The target was a bacterial DUF5655 domain-containing protein.

Target sequence: MDSSVLLFFEKMPQALPIYEAFTKRLLKELGPVQVKVQKSQIAFSNRYQFAFIWHPSRRFRGRKGVYMVVTFGVSHRIEDSRIEKATEPYPNRWTHHVIVQSADEIDDKLMGWIREAYEFALVK

Starting nanobody, numbered sequentially along its chain: QLQLVESGGGLVQAGGSLRLSCTASGSPRMMGWFRQGPGKEREFVAVIIIRNGLTYYVDSVKGRFTISRDNAKNTLYLQMNSLKSEDTAVYYCAAVAKSSDKPFYWGKGTRVTVSS

Every structure and binding outcome here is a prediction based on a modeled interface, not a measurement.

The first mutant of the binder, I49T/D101P, ranked far lower than the start, which remained the working design. I49, in the CDR2 loop, had packed against target P13, whereas D101 in CDR3 had no steady partner. The mutant could not be placed confidently on the target. Threonine may have covered the nonpolar P13 ring poorly, or the new proline may have distorted CDR3.

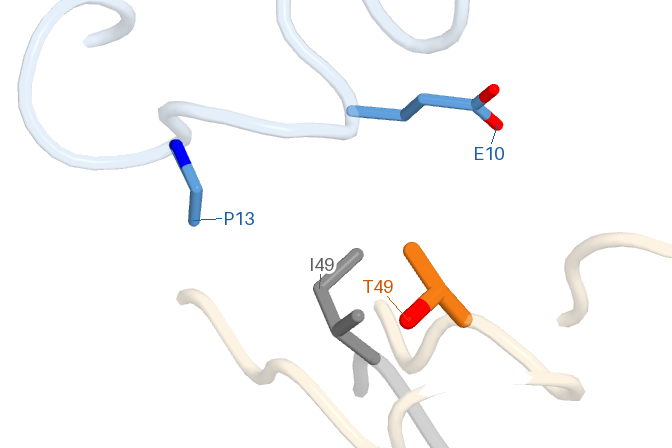
I49T beside target E10 and P13, with the old side chain gray, the new one orange and target residues blue. The close-ups each come from a single predicted structure, whose polar contacts are dashed; the text follows the consensus of the predictions, so the two can differ.

R29E/L54V/Y56F was strongly disfavored by the calculation and gave no reliable pose. R29 in CDR1 had formed a salt bridge with target E10, which glutamate would be expected to repel. L54 in CDR2 had rested on target P13, while nearby Y56 lay against target M1, L16 and P17 and hydrogen-bonded to E20. Phenylalanine kept the ring but lacked the hydroxyl for that bond.

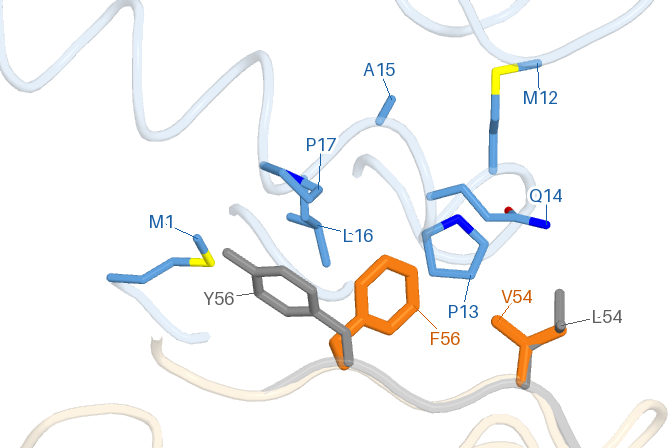
Y56F and L54V, laid onto the earlier pose, near target M1, P13, L16 and P17.

N52D/S100G/D101P was predicted to be very damaging. None of the replaced loop residues had held a steady target contact, so lost contacts did not explain why the binding mode became uncertain. Flexible glycine next to rigid proline may have reshaped CDR3.

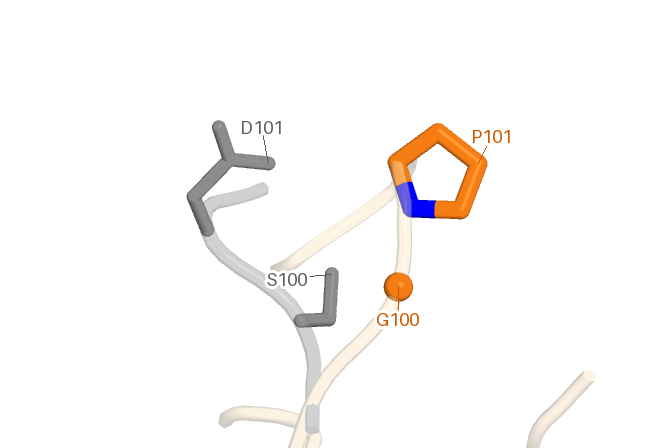
D101P and S100G, laid onto the earlier pose, with no target residue close enough to draw.

I49T/F104N came out far behind in the prediction, with no dependable placement. Binder F104 in CDR3 had covered S3, L6 and L7 on a target helix. Small, polar asparagine was probably a poor partner for those leucines, although the substitution beside target P13 may also have contributed.

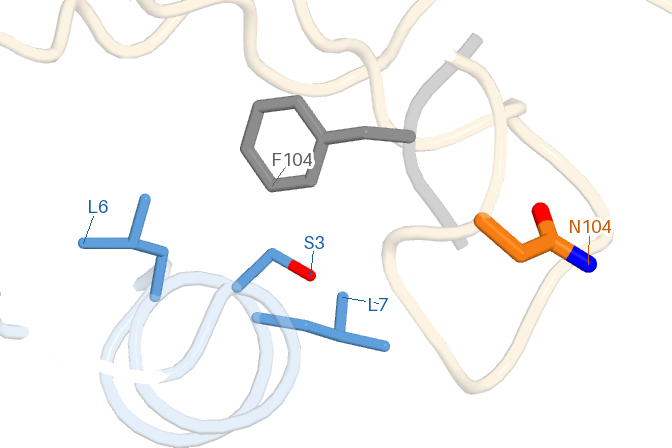
F104N beside target S3, L6 and L7.

The calculation strongly disfavored R29K/P103W/F104T and left its orientation unresolved. Lysine kept the positive charge suited to target E10, but not arginine's broad hydrogen-bonding group. Tryptophan added bulk where P103 had only grazed target L7, and threonine removed the neighboring ring from the target's leucines.

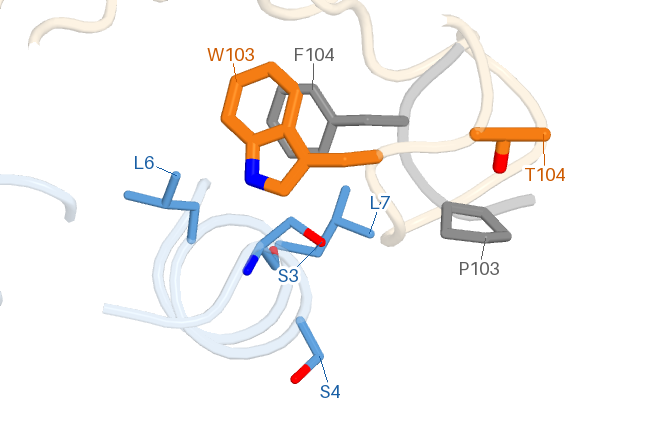
F104T and P103W, laid onto the earlier pose, near target S3, S4, L6 and L7.

I49T/L54S ranked lower and had no trustworthy pose. Both original side chains had packed on target P13. Making them smaller and more polar plausibly removed the hydrophobic cover from that proline.

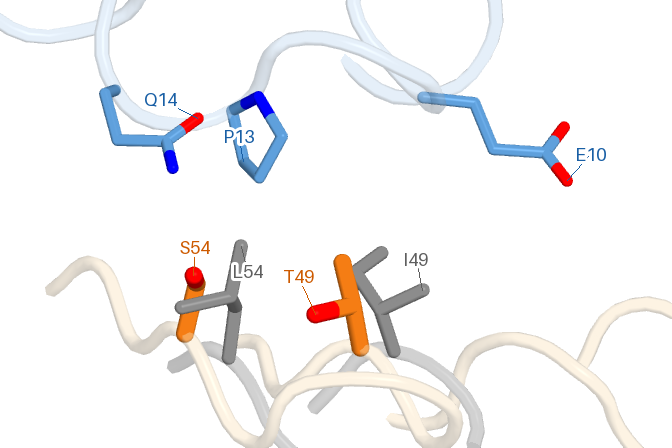
L54S and I49T near target E10, P13 and Q14.

P103A/F104N was predicted to be very harmful, and its contacts could not be established. Binder P103 had contributed little direct packing, so loss of the F104 ring from target S3, L6 and L7 seemed the likelier cause. Alanine might also have loosened the loop.

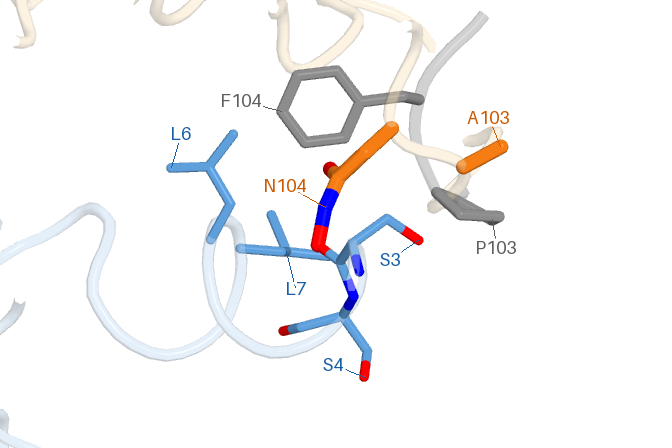
F104N and P103A near target S3, S4, L6 and L7.

With I49V/Y56H, the binder ranked far lower and found no clear position. Valine shortened a side chain that had touched target P13. Histidine offered a smaller, more polar ring to target M1, L16 and P17, and may have been unable to reach E20.

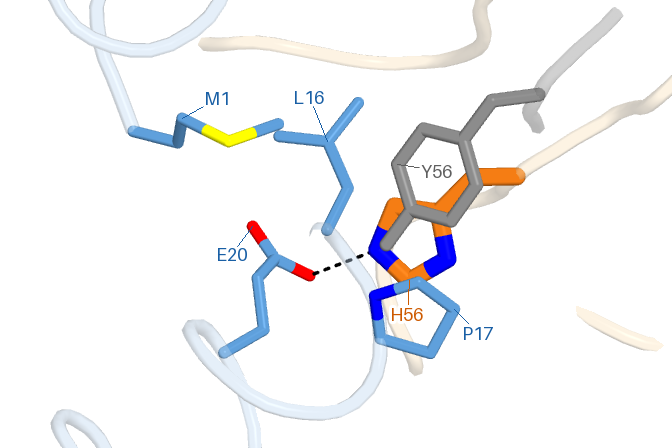
Y56H among target M1, L16, P17 and E20.

R29Y/K102V came out far behind, without a convincing modeled complex. It removed two positive charges, of which only R29 had a steady partner. Loss of the salt bridge to target E10 was the simplest explanation, though this pair did not isolate it.

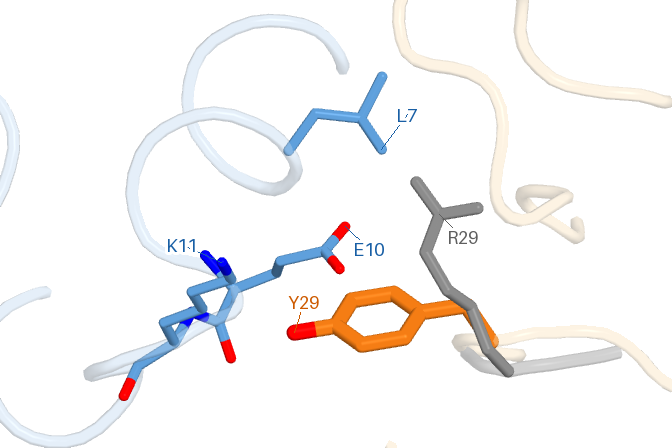
R29Y, laid onto the earlier pose, near target L7, E10 and K11.

R29Q/V47L/F104G was heavily disfavored, and its placement was uncertain. Neutral glutamine could not form a salt bridge with target E10, and glycine left no side chain to cover target S3, L6 and L7. Leucine enlarged a framework residue that had just brushed target L6.

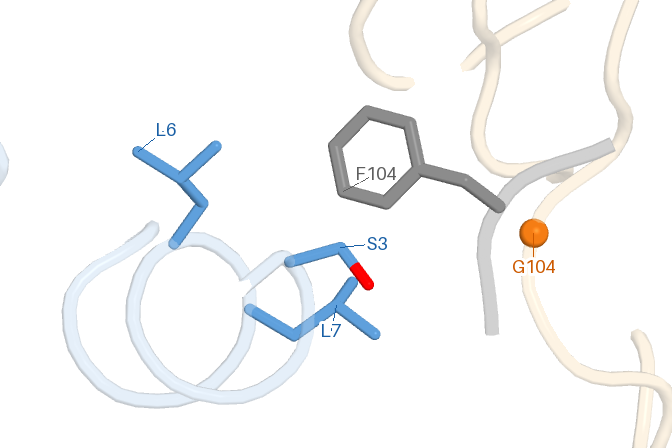
F104G, laid onto the earlier pose, near target S3, L6 and L7.

I49T/L54S/A97P ranked far lower and gave no reliable pose. It repeated the earlier polar pair at the positions facing target P13, with a larger penalty. Because binder A97 had no steady contact, the extra cost may have come from proline constraining the CDR3 backbone.

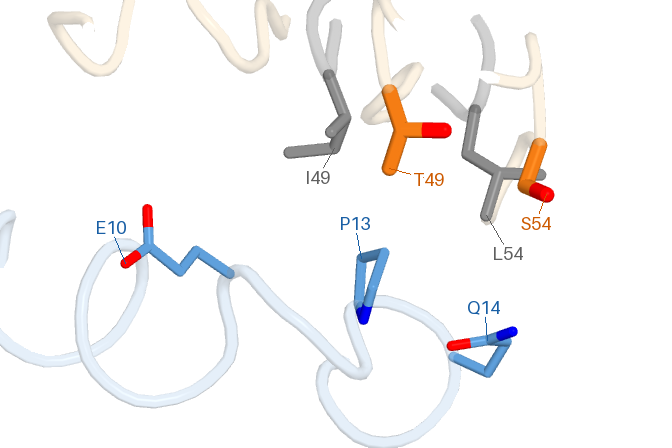
I49T and L54S near target E10, P13 and Q14.

N52D/L54R/P103E was disfavored by the calculation. Where L54 had packed on target P13, arginine only skimmed P13 and Q14. Binder position 52 still had no steady partner, and 103 still grazed target L7. Binder M30 gained packing on target L6, and binder D59 no longer sat near the like charge of target E20, but the poorer fit at 54 apparently outweighed these gains.

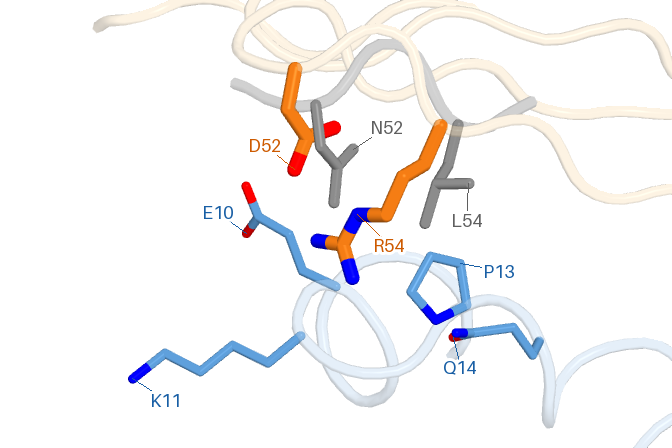
L54R and N52D near target E10, K11, P13 and Q14.

L54V/Y56A/V96T was predicted to be severely damaging, with no well-defined binding mode. Alanine removed both the ring that had met target M1, L16 and P17 and the hydroxyl bonded to E20. Valine offered less reach toward target P13, and threonine added polarity where V96 in CDR3 had packed on target L7.

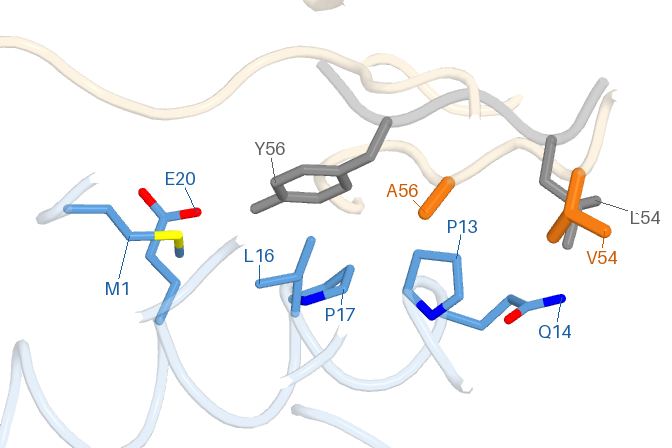
Y56A and L54V near target M1, P13, L16, P17 and E20.

P28T/P103E ranked higher and replaced the start as the working design. Position 28 made no steady contact before or after, and E103 touched target L7 as lightly as proline had. Binder M30, however, gained packing on target L6, as in the other mutant containing P103E. Removing the prolines may have let the loops settle differently, but neither substitution could be credited alone.

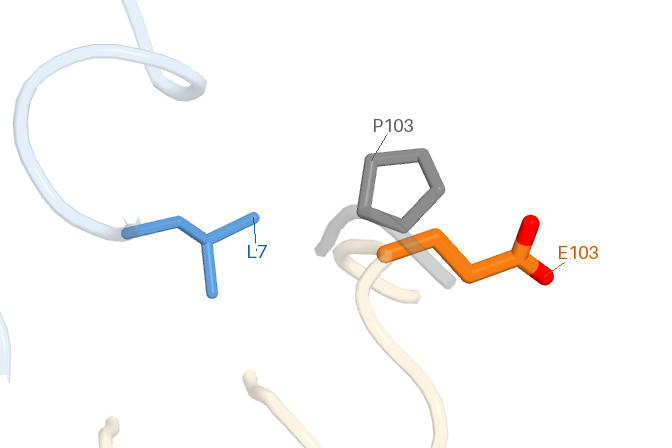
P103E beside target L7.

Against this working design, M30N/V47K/L54Y came out far behind and could not be positioned reliably. M30 had packed on target L6 and E10, V47 had brushed L6, and L54 had met P13 and Q14. Placing an amide and a charge near the target's leucine was plausibly costly, while the tyrosine's effect could not be separated.

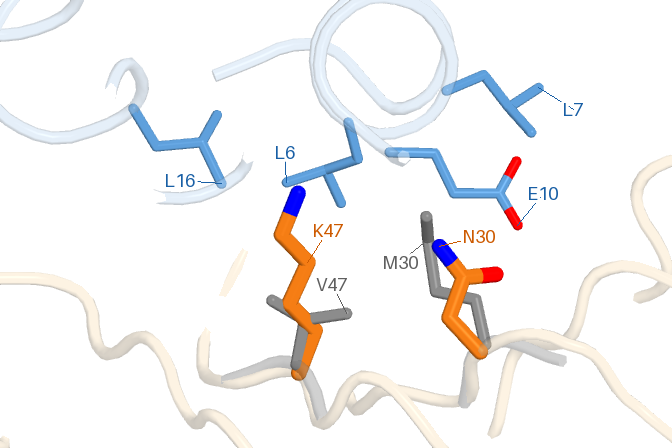
M30N and V47K, laid onto the earlier pose, near target L6, L7, E10 and L16.

I49T/N52D/K98R was predicted to be harmful. Isoleucine's packing on target P13 gave way to glancing contacts with E10 and P13, and binder positions 52 and 98 remained without steady partners. In the framework, F34 lost its packing on target S3 and F44 on target M1, suggesting that the binder had shifted.

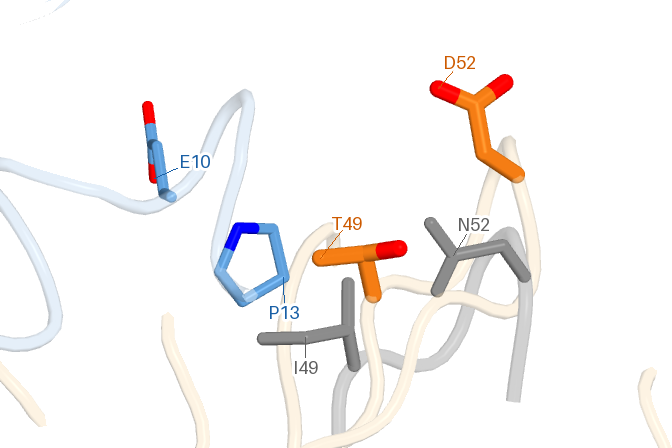
I49T and N52D near target E10 and P13.

Y56I/V96G ranked far lower. Isoleucine retained packing on target L16 but lost M1, P17 and the hydrogen bond to E20, while glycine scarcely reached target L7. Hydrophobic character alone did not reproduce the contacts of the longer, hydroxyl-bearing tyrosine.

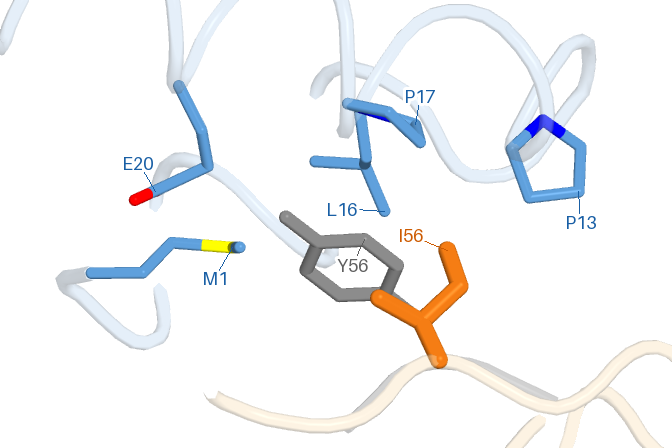
Y56I among target M1, P13, L16, P17 and E20.

I49R/N52D/L54Y was strongly favored by the calculation and became the working design. R49 kept the packing on target P13 and added hydrogen bonds to the backbone of target E10 and K11. Arginine can do both because its nonpolar stem ends in several hydrogen-bond donors. Y54 packed on target P13 and Q14, as leucine had, and position 52 gained a faint contact with Q14. The backbone bonds were a plausible source of the gain, although no substitution was tested alone.

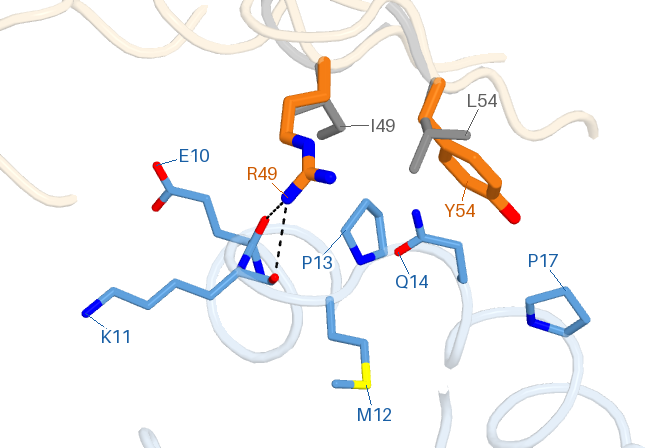
I49R and L54Y near target E10, K11, M12, P13, Q14 and P17.

The best design overall carried P28T/I49R/N52D/L54Y/P103E. It ranked far higher than the start, and its interface was predicted with confidence.

Final sequence: QLQLVESGGGLVQAGGSLRLSCTASGSTRMMGWFRQGPGKEREFVAVIRIRDGYTYYVDSVKGRFTISRDNAKNTLYLQMNSLKSEDTAVYYCAAVAKSSDKEFYWGKGTRVTVSS

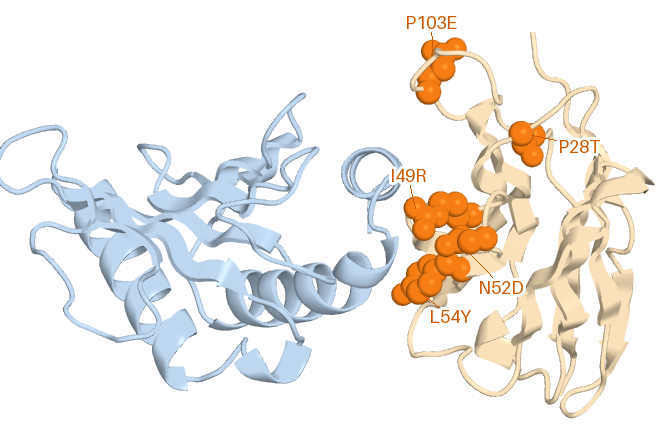
The final complex, with the target pale blue, the binder pale orange and side chains that differ from the start as orange spheres.

For this target, the predictions favored hydrophobic packing bordered by matching polar groups. Binder M30, F34, F44, V47, V96, F104 and W106 supplied nonpolar or aromatic cover for target M1, S3, L6 and L7. Target P13 was best served by binder R49, which also reached the adjacent backbone, together with the ring of Y54. Binder Y56 spanned target M1, L16 and P17 while hydrogen-bonding to E20. Salt bridges joined binder R29 to target E10 and binder D59 to target K24.

The calculation disfavored mutants with small polar residues at binder positions 49 or 54, replacements of R29, Y56 or F104, polar or charged groups at 30 and 47, threonine or glycine at 96, or new prolines in CDR3. Because the substitutions came in groups, these preferences were firmer for the combinations than for any single residue.